Mutating a nanobody against a cyanobacterial helix-turn-helix protein

The target was a helix-turn-helix protein from Cyanobacteriota, or possibly one domain of it. The site lay almost entirely on helices, mostly in the C-terminal half of the chain.

Target sequence: MGRAGKALKQVLENYDISQNKLAVALGVRRSVVYRWYHELTDPTAETVAEIATALKSINPEAAAEFIRLYVGDFL

Starting nanobody (VHH) sequence: EVQLVESGGGLVQPGGSLTLSCAASGFTFSDYLMAWYRQAPGKKRELVAYILQNGTKGYMKSVKGRFTISRDNAKNSVYLQMNSLRAEDTAVYYCAAANISIREPYWGQGTLVTVSS

The predicted pose of the binder on its target:
Amino acid sequence: MGRAGKALKQVLENYDISQNKLAVALGVRRSVVYRWYHELTDPTAETVAEIATALKSINPEAAAEFIRLYVGDFL
Amino acid sequence: EVQLVESGGGLVQPGGSLTLSCAASGFTFSDYLMAWYRQAPGKKRELVAYILQNGTKGYMKSVKGRFTISRDNAKNSVYLQMNSLRAEDTAVYYCAAANISIREPYWGQGTLVTVSS
């Protein structure tokens, strides 16, 4: 599945946000973000909220896009 | 059974205000991010506002400063306060709930908001 990881990868690429910058904002090691980015592990439900919060601190538009991709548009 | 039931839609003049409510049941509400989407005639459904499990919230640019999203976990409800309404805000508004544990978001049936003179 990996819906959260796919959304994260697309947002980091589209908004030119480095994995390290996200890792610092989250307070995690860079390897944790690397594994999400490469879909080696998925974030937990609690972690998805923390990712969105961290993205908002970097670029509010990136956070909105992450939520949009994560929730999806079925219409 | 999961249900999201929107209410509070109606006809309002430009510059007016409305409060939308979404009552949720059938899942652990506090574990879900909640969002409002809207769909105007002939347009794609678009994200309006979101509020995360931890209270972090955000808005699309065109509504920022005019709309406020909030949630009350004790009442299993999410709200959208809409102020300074414009004709362009006319749409069916949908409540959505998402969590990593479900493959697709839960959606409500929608409530119509018409902003017209």
């Amino acid at each position: 599945m990996g819906r959260a990881g796919k959304a994260l990868k697309q947002v980091l690429e589209n908004y030119d946000i480095s994995q390290n910058k996200l890792a610092v904002a989250l307070g995690v090691r860079r390897s944790v973000v690397y594994r999400w980015y490469h879909e080696l592990t998925d974030p937990t439900a609690e972690t998805v909220a923390e990712i969105a919060t961290a993205l908002k601190s970097i670029n509010p538009e990136a956070a909105a896009e992450f939520i949009r991709l994560y929730v999806g548009d079925f219409l | 059974e999961v249900q999201l039931v929107e209410s509070g839609g109606g006809l309002v003049q430009p510059g007016g205000s409305l409060t939308l409510s979404c009552a949720a049941s059938g899942f652990t509400f506090s574990d879900y991010l909640m969002a409002w989407y809207r769909q105007a005639p002939g347009k794609k459904r678009e994200l309006v506002a979101y509020i995360l499990q931890n209270g972090t919230k955000g808005y699309m640019k065109s509504v920022k400063g005019r709309f406020t999203i909030s949630r009350d976990n004790a009442k299993n409800s999410v709200y959208l306060q809409m102020n300074s309404l414009r004709a362009e805000d006319t749409a069916v508004y949908y409540c959505a709930a998402a969590n990593i544990s479900i493959r697709e978001p839960y959606w409500g049936q929608g409530t119509l908001v018409t902003v017209s003179s």

The structures were computed rather than measured, so every effect on binding is a prediction. Each variant was made from, and compared with, the best design so far, called the template. Residues are numbered sequentially along each chain, not by an antibody scheme.

1. T56A shortened the binder's CDR2 residue Thr56, which hydrogen-bonded to and rested against target Thr53. The bottom line was poorer predicted binding. No reliable bound structure emerged, but alanine lacks the hydroxyl that made the bond, a plausible cost in this template.

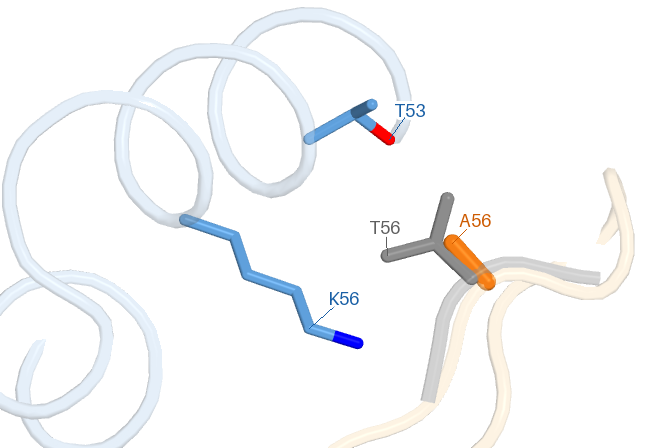
T56A beside target Thr53 and Lys56, with the old side chain gray, the new one orange and target residues blue, as in all close-ups. Each close-up shows one of several predicted models, with close polar atoms joined by dashes; only those that persist from model to model count as bonds in the text.

2. N54D put a negative charge on CDR2's Asn54, another hydrogen-bond partner of target Thr53. For this variant, binding was expected to be weaker than the template's. Its contacts were uncertain, though the carboxylate may have been unwelcome near target Glu50.

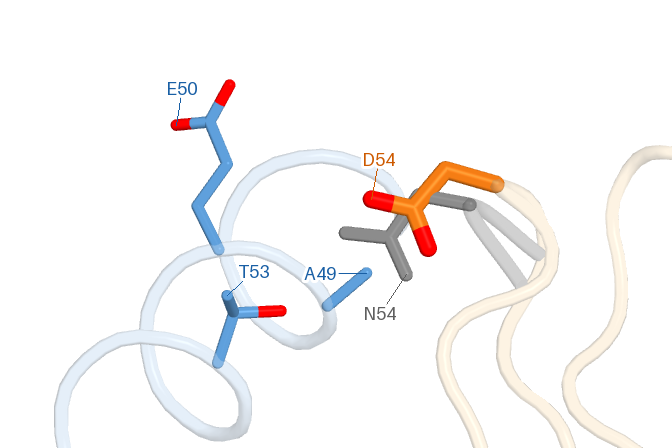
N54D with target Ala49, Glu50 and Thr53.

3. P105W replaced the binder's Pro105, a CDR3 residue lying against target Val71 and Phe74. Introduced into the template, it produced a predicted loss in binding. The variant could not be placed with confidence; tryptophan was perhaps too bulky here, despite the nonpolar surroundings.

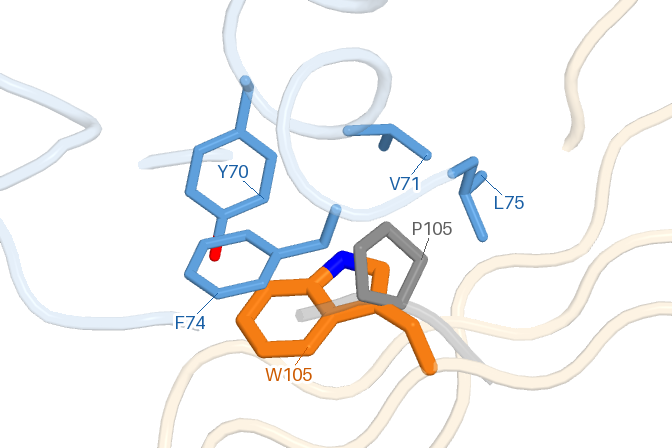
P105W with target Tyr70, Val71, Phe74 and Leu75.

4. I100G removed the side chain of CDR3's Ile100, which touched target Ala45 and Tyr70 and made a backbone hydrogen bond to the latter. The model expected binding to hold. Gly100 kept that bond, and binder Asn99 gained its own backbone bond to Tyr70, possibly offsetting the lost packing.

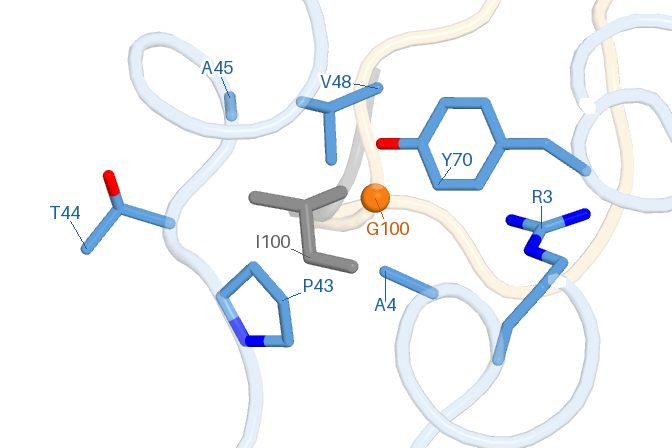
I100G with target residues including Ala45, Val48 and Tyr70.

5. I100W enlarged the same isoleucine, still in the template against target Ala45 and Tyr70. After this mutation, the binder was predicted to hold the target more loosely. No dependable pose was found. Since glycine was tolerated, excess bulk seemed a greater problem here than missing bulk.

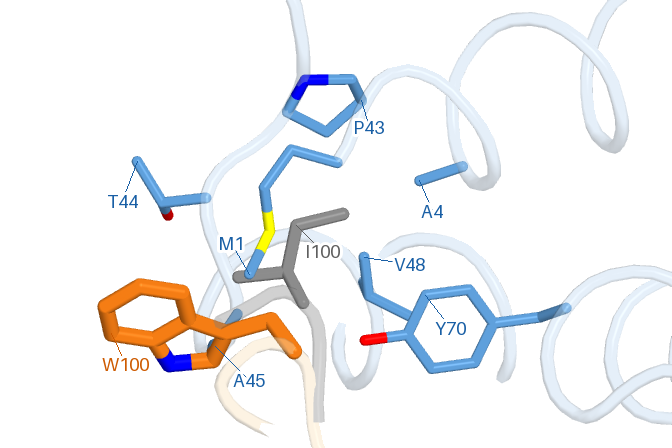
I100W with target residues including Pro43, Ala45 and Tyr70.

6. A96W changed Ala96, at the base of CDR3, which had no steady contact with the target. The predicted result was far poorer binding. The new contacts could not be established, but a large indole may have crowded the interface or the binder's own loop.

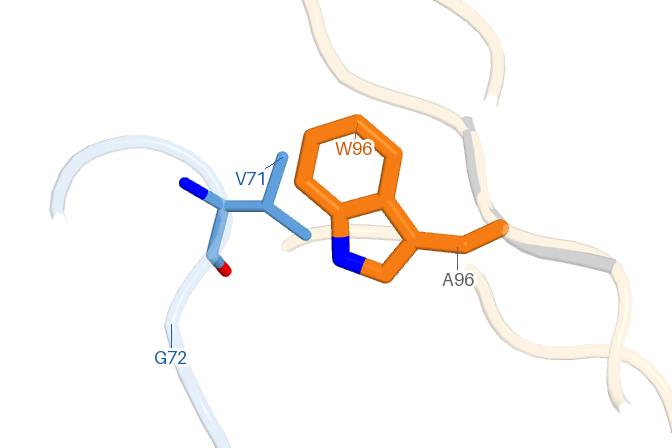
A96W laid onto the template's pose, with target Val71 and Gly72.

7. Q53W replaced CDR2's Gln53, which only grazed target Ala45 and Ala49. Binding was expected to be weaker than the template's. The modelled arrangement was too uncertain to show new packing or explain the loss.

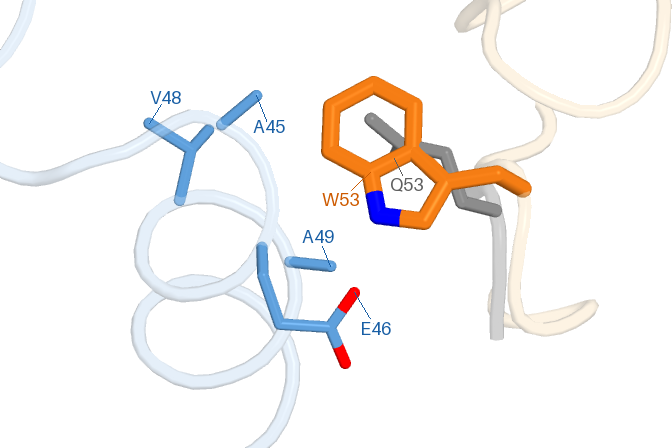
Q53W with target Ala45, Glu46, Val48 and Ala49.

8. T56Y put an aromatic ring in place of binder Thr56, the hydrogen-bond partner of target Thr53. In the template, it produced a computed loss in binding. There was no trustworthy pose. With alanine also unfavorable, this template appeared to prefer threonine's combination of compact size and a hydroxyl near the backbone.

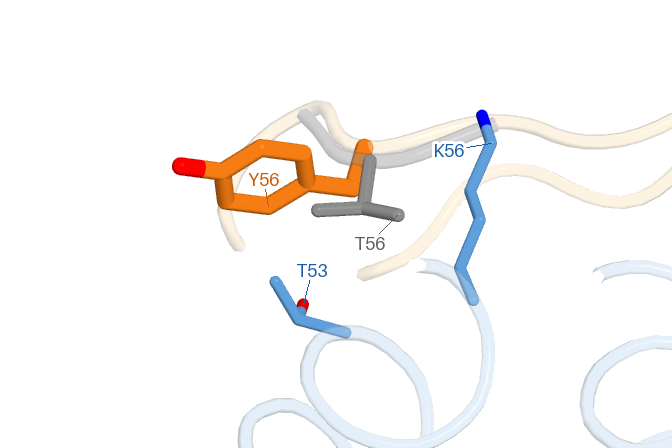
T56Y with target Thr53 and Lys56.

9. L52Y exchanged CDR2's Leu52, which sat against target Ala49, for tyrosine. The model expected binding to fall sharply. The bound geometry stayed unresolved. One possibility was that tyrosine carried its hydroxyl into a nonpolar patch, where it would shed water without finding a hydrogen-bond partner.

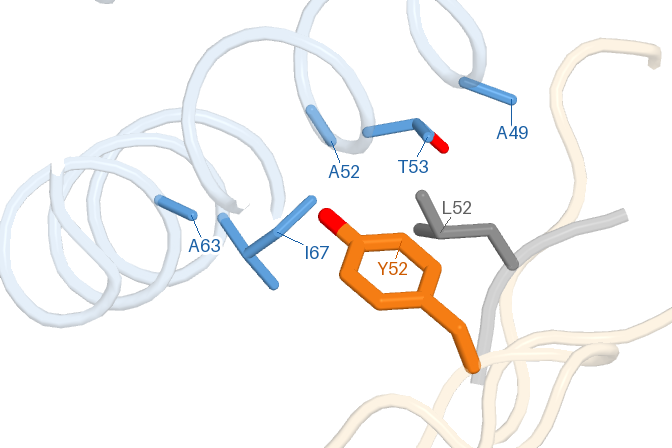
L52Y with target Ala49, Ala52, Thr53, Ala63 and Ile67.

10. E104K reversed the charge of CDR3's Glu104, which leaned on target Phe74. Afterward, the binder was predicted to hold on about as tightly as the template, which was retained. Lys104 gave up that packing and only brushed target Arg3, suggesting that neither the contact nor the charge mattered much.

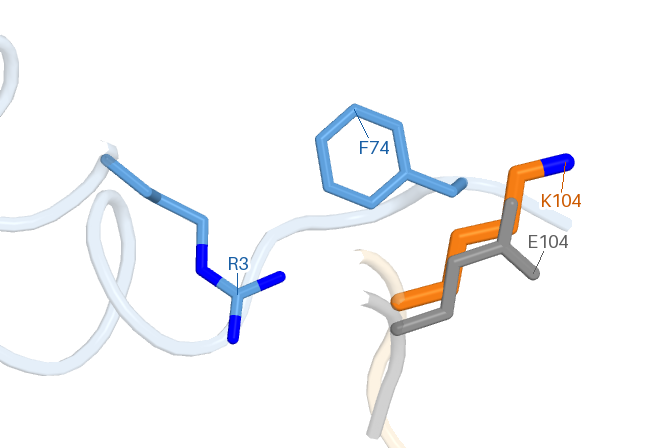
E104K with target Arg3 and Phe74.

11. Y50L substituted leucine for CDR2's Tyr50, which packed against target Ile67. The computed verdict was much poorer binding. No convincing pose was obtained. Leucine is also hydrophobic, so the position probably depended on something more, such as tyrosine's reach or flat ring.

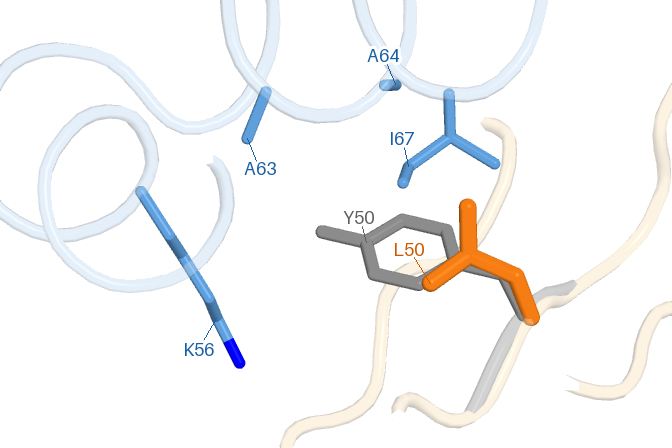
Y50L laid onto the template's pose, with target Lys56, Ala63, Ala64 and Ile67.

12. L52F placed phenylalanine at binder Leu52, the neighbor of target Ala49. Binding was expected to be stronger than the template's, and this variant became the new template. Phe52 spanned target Val48, Ala49, Ala52 and Ile67. Elsewhere, framework Leu47 gained contact with target Ile67, while binder Asn54 lost its hydrogen bond to Thr53. The small alanines likely left room for a ring on this nonpolar surface, and the contrast with L52Y pointed to tyrosine's hydroxyl as the liability.

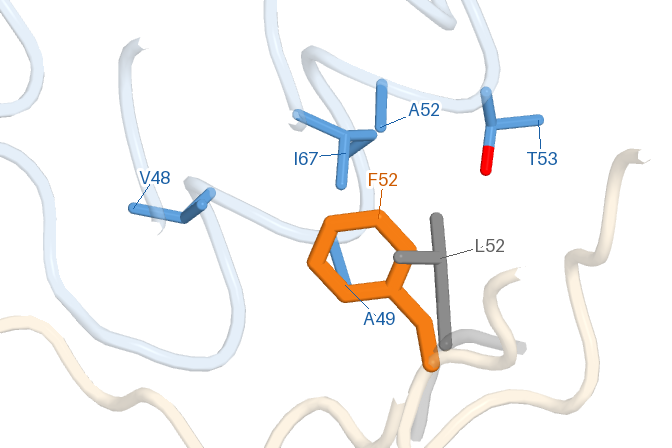
L52F with target Val48, Ala49, Ala52, Thr53 and Ile67.

13. P105G removed the ring of binder Pro105, which rested on target Val71 and Phe74. Introduced into the template, it produced a large predicted gain in binding and was carried forward. Gly105 only skimmed target Phe74 and Leu75, but the pose shifted. Binder Tyr37 moved from target Val71 to Leu75, binder Ala98 met Phe74, and binder Lys61 formed a salt bridge with target Glu61. Binder Leu33 lost its packing on Tyr70, and binder Thr56 its hydrogen bond to Thr53. Glycine's small size and flexibility may have let the binder settle in a way that neither proline nor tryptophan allowed.

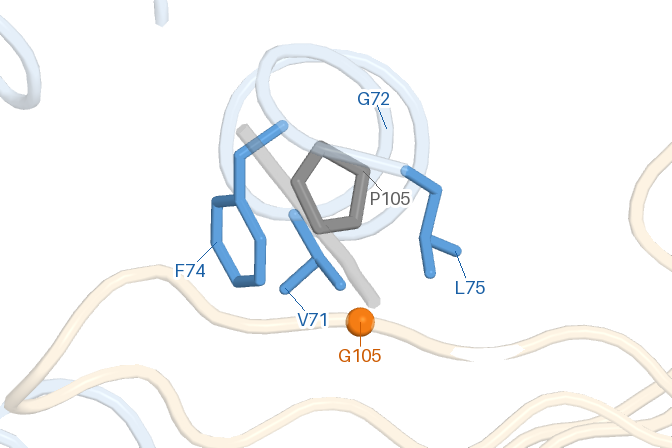
P105G with target Val71, Gly72, Phe74 and Leu75.

14. A97F enlarged CDR3's Ala97, which made only glancing contact with target Leu75. The model expected binding to fall steeply. Phe97 still scarcely reached Leu75. Binder Ala96 gained packing on Leu75, but binder Ile100 traded target Ala45 and Val48 for Phe74, and binder Leu47 left Ile67. The ring seemed to disturb other contacts while adding little itself.

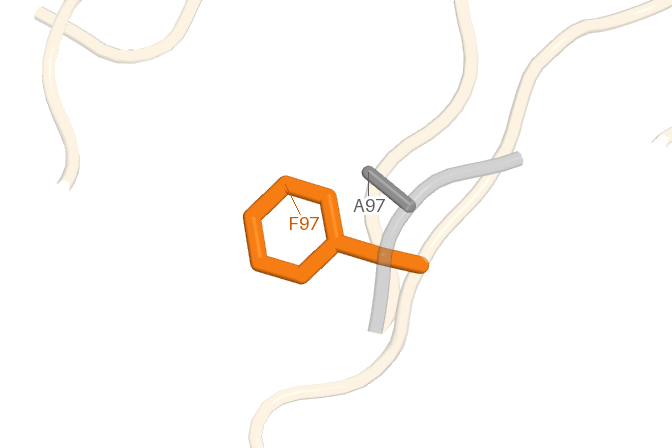
A97F, with no target residue close enough to be drawn.

15. L33F replaced CDR1's Leu33, by now only lightly touching target Val71. After this mutation, the binder was predicted to grip the target more tightly, and the variant became the template. Phe33 packed against target Ile67 and Val71, probably because its larger ring bridged a gap that leucine left. Binder Ala96 also gained contact with Leu75, and binder Lys61 exchanged its salt bridge with target Glu61 for a backbone hydrogen bond.

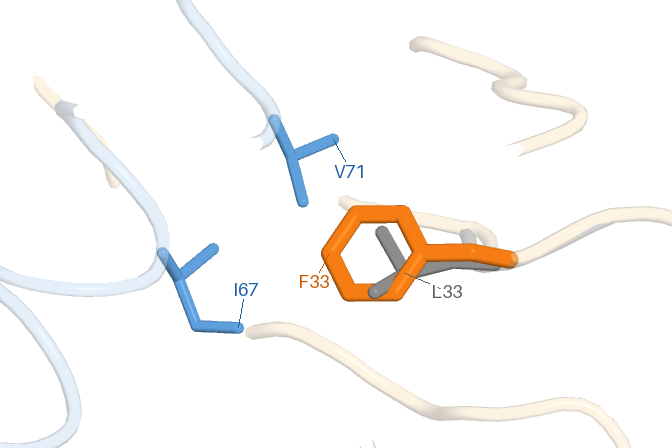
L33F with target Ile67 and Val71.

16. A96L lengthened binder Ala96, which now lay against target Leu75. The bottom line was far poorer predicted binding. Leu96 reached both Val71 and Leu75, but binder Tyr37, Ala98 and Ile100 lost their packing on target Leu75, Phe74 and Val48, respectively. Together with A96W, this suggested that only a small side chain let the surrounding interface close.

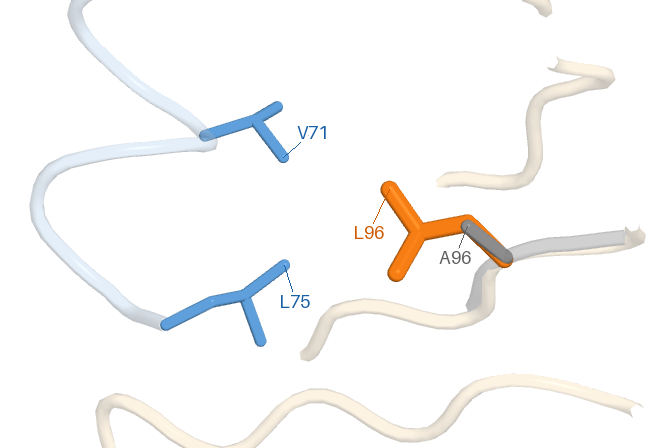
A96L with target Val71 and Leu75.

The best design overall carried L33F, L52F and P105G. It was predicted to bind far better than the starting nanobody, and its interface was modelled with confidence.

Final sequence: EVQLVESGGGLVQPGGSLTLSCAASGFTFSDYFMAWYRQAPGKKRELVAYIFQNGTKGYMKSVKGRFTISRDNAKNSVYLQMNSLRAEDTAVYYCAAANISIREGYWGQGTLVTVSS

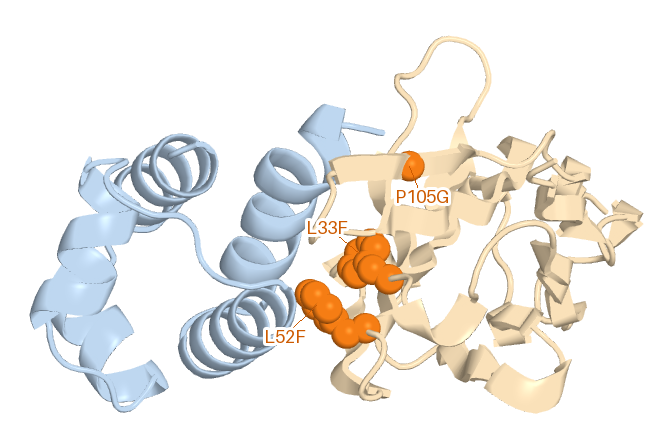
The whole final complex, with the target pale blue, the binder pale orange and side chains that differ from the start as orange spheres.

For this target, the predictions favored a binder that covered the nonpolar surface running from Ala45, Val48, Ala49 and Ala52 across Ile67 and Val71 to Phe74 and Leu75. Aromatic binder residues suited its center, with Phe33, Tyr50 and Phe52 gathered around target Ile67 and framework Leu47 alongside. Binder Tyr37, Ala96 and Trp107 met target Leu75, while Ala98 and Ile100 met Phe74, although Ile100's side chain had been dispensable in the starting pose. Polar contacts came from binder Lys57 and Lys61, through backbone hydrogen bonds to target Lys56 and Glu61, and from binder Arg103, through a salt bridge with target Asp73.

The predictions also favored small residues at both ends of CDR3: alanine at 96 and 97, and glycine at 105. They argued against a ring hydroxyl at 52, leucine at 50, aspartate at 54, tryptophan at 53 or 100, and alanine or tyrosine at 56, all tested in the starting design. Added bulk helped only where phenylalanine replaced a leucine already facing the target's nonpolar surface.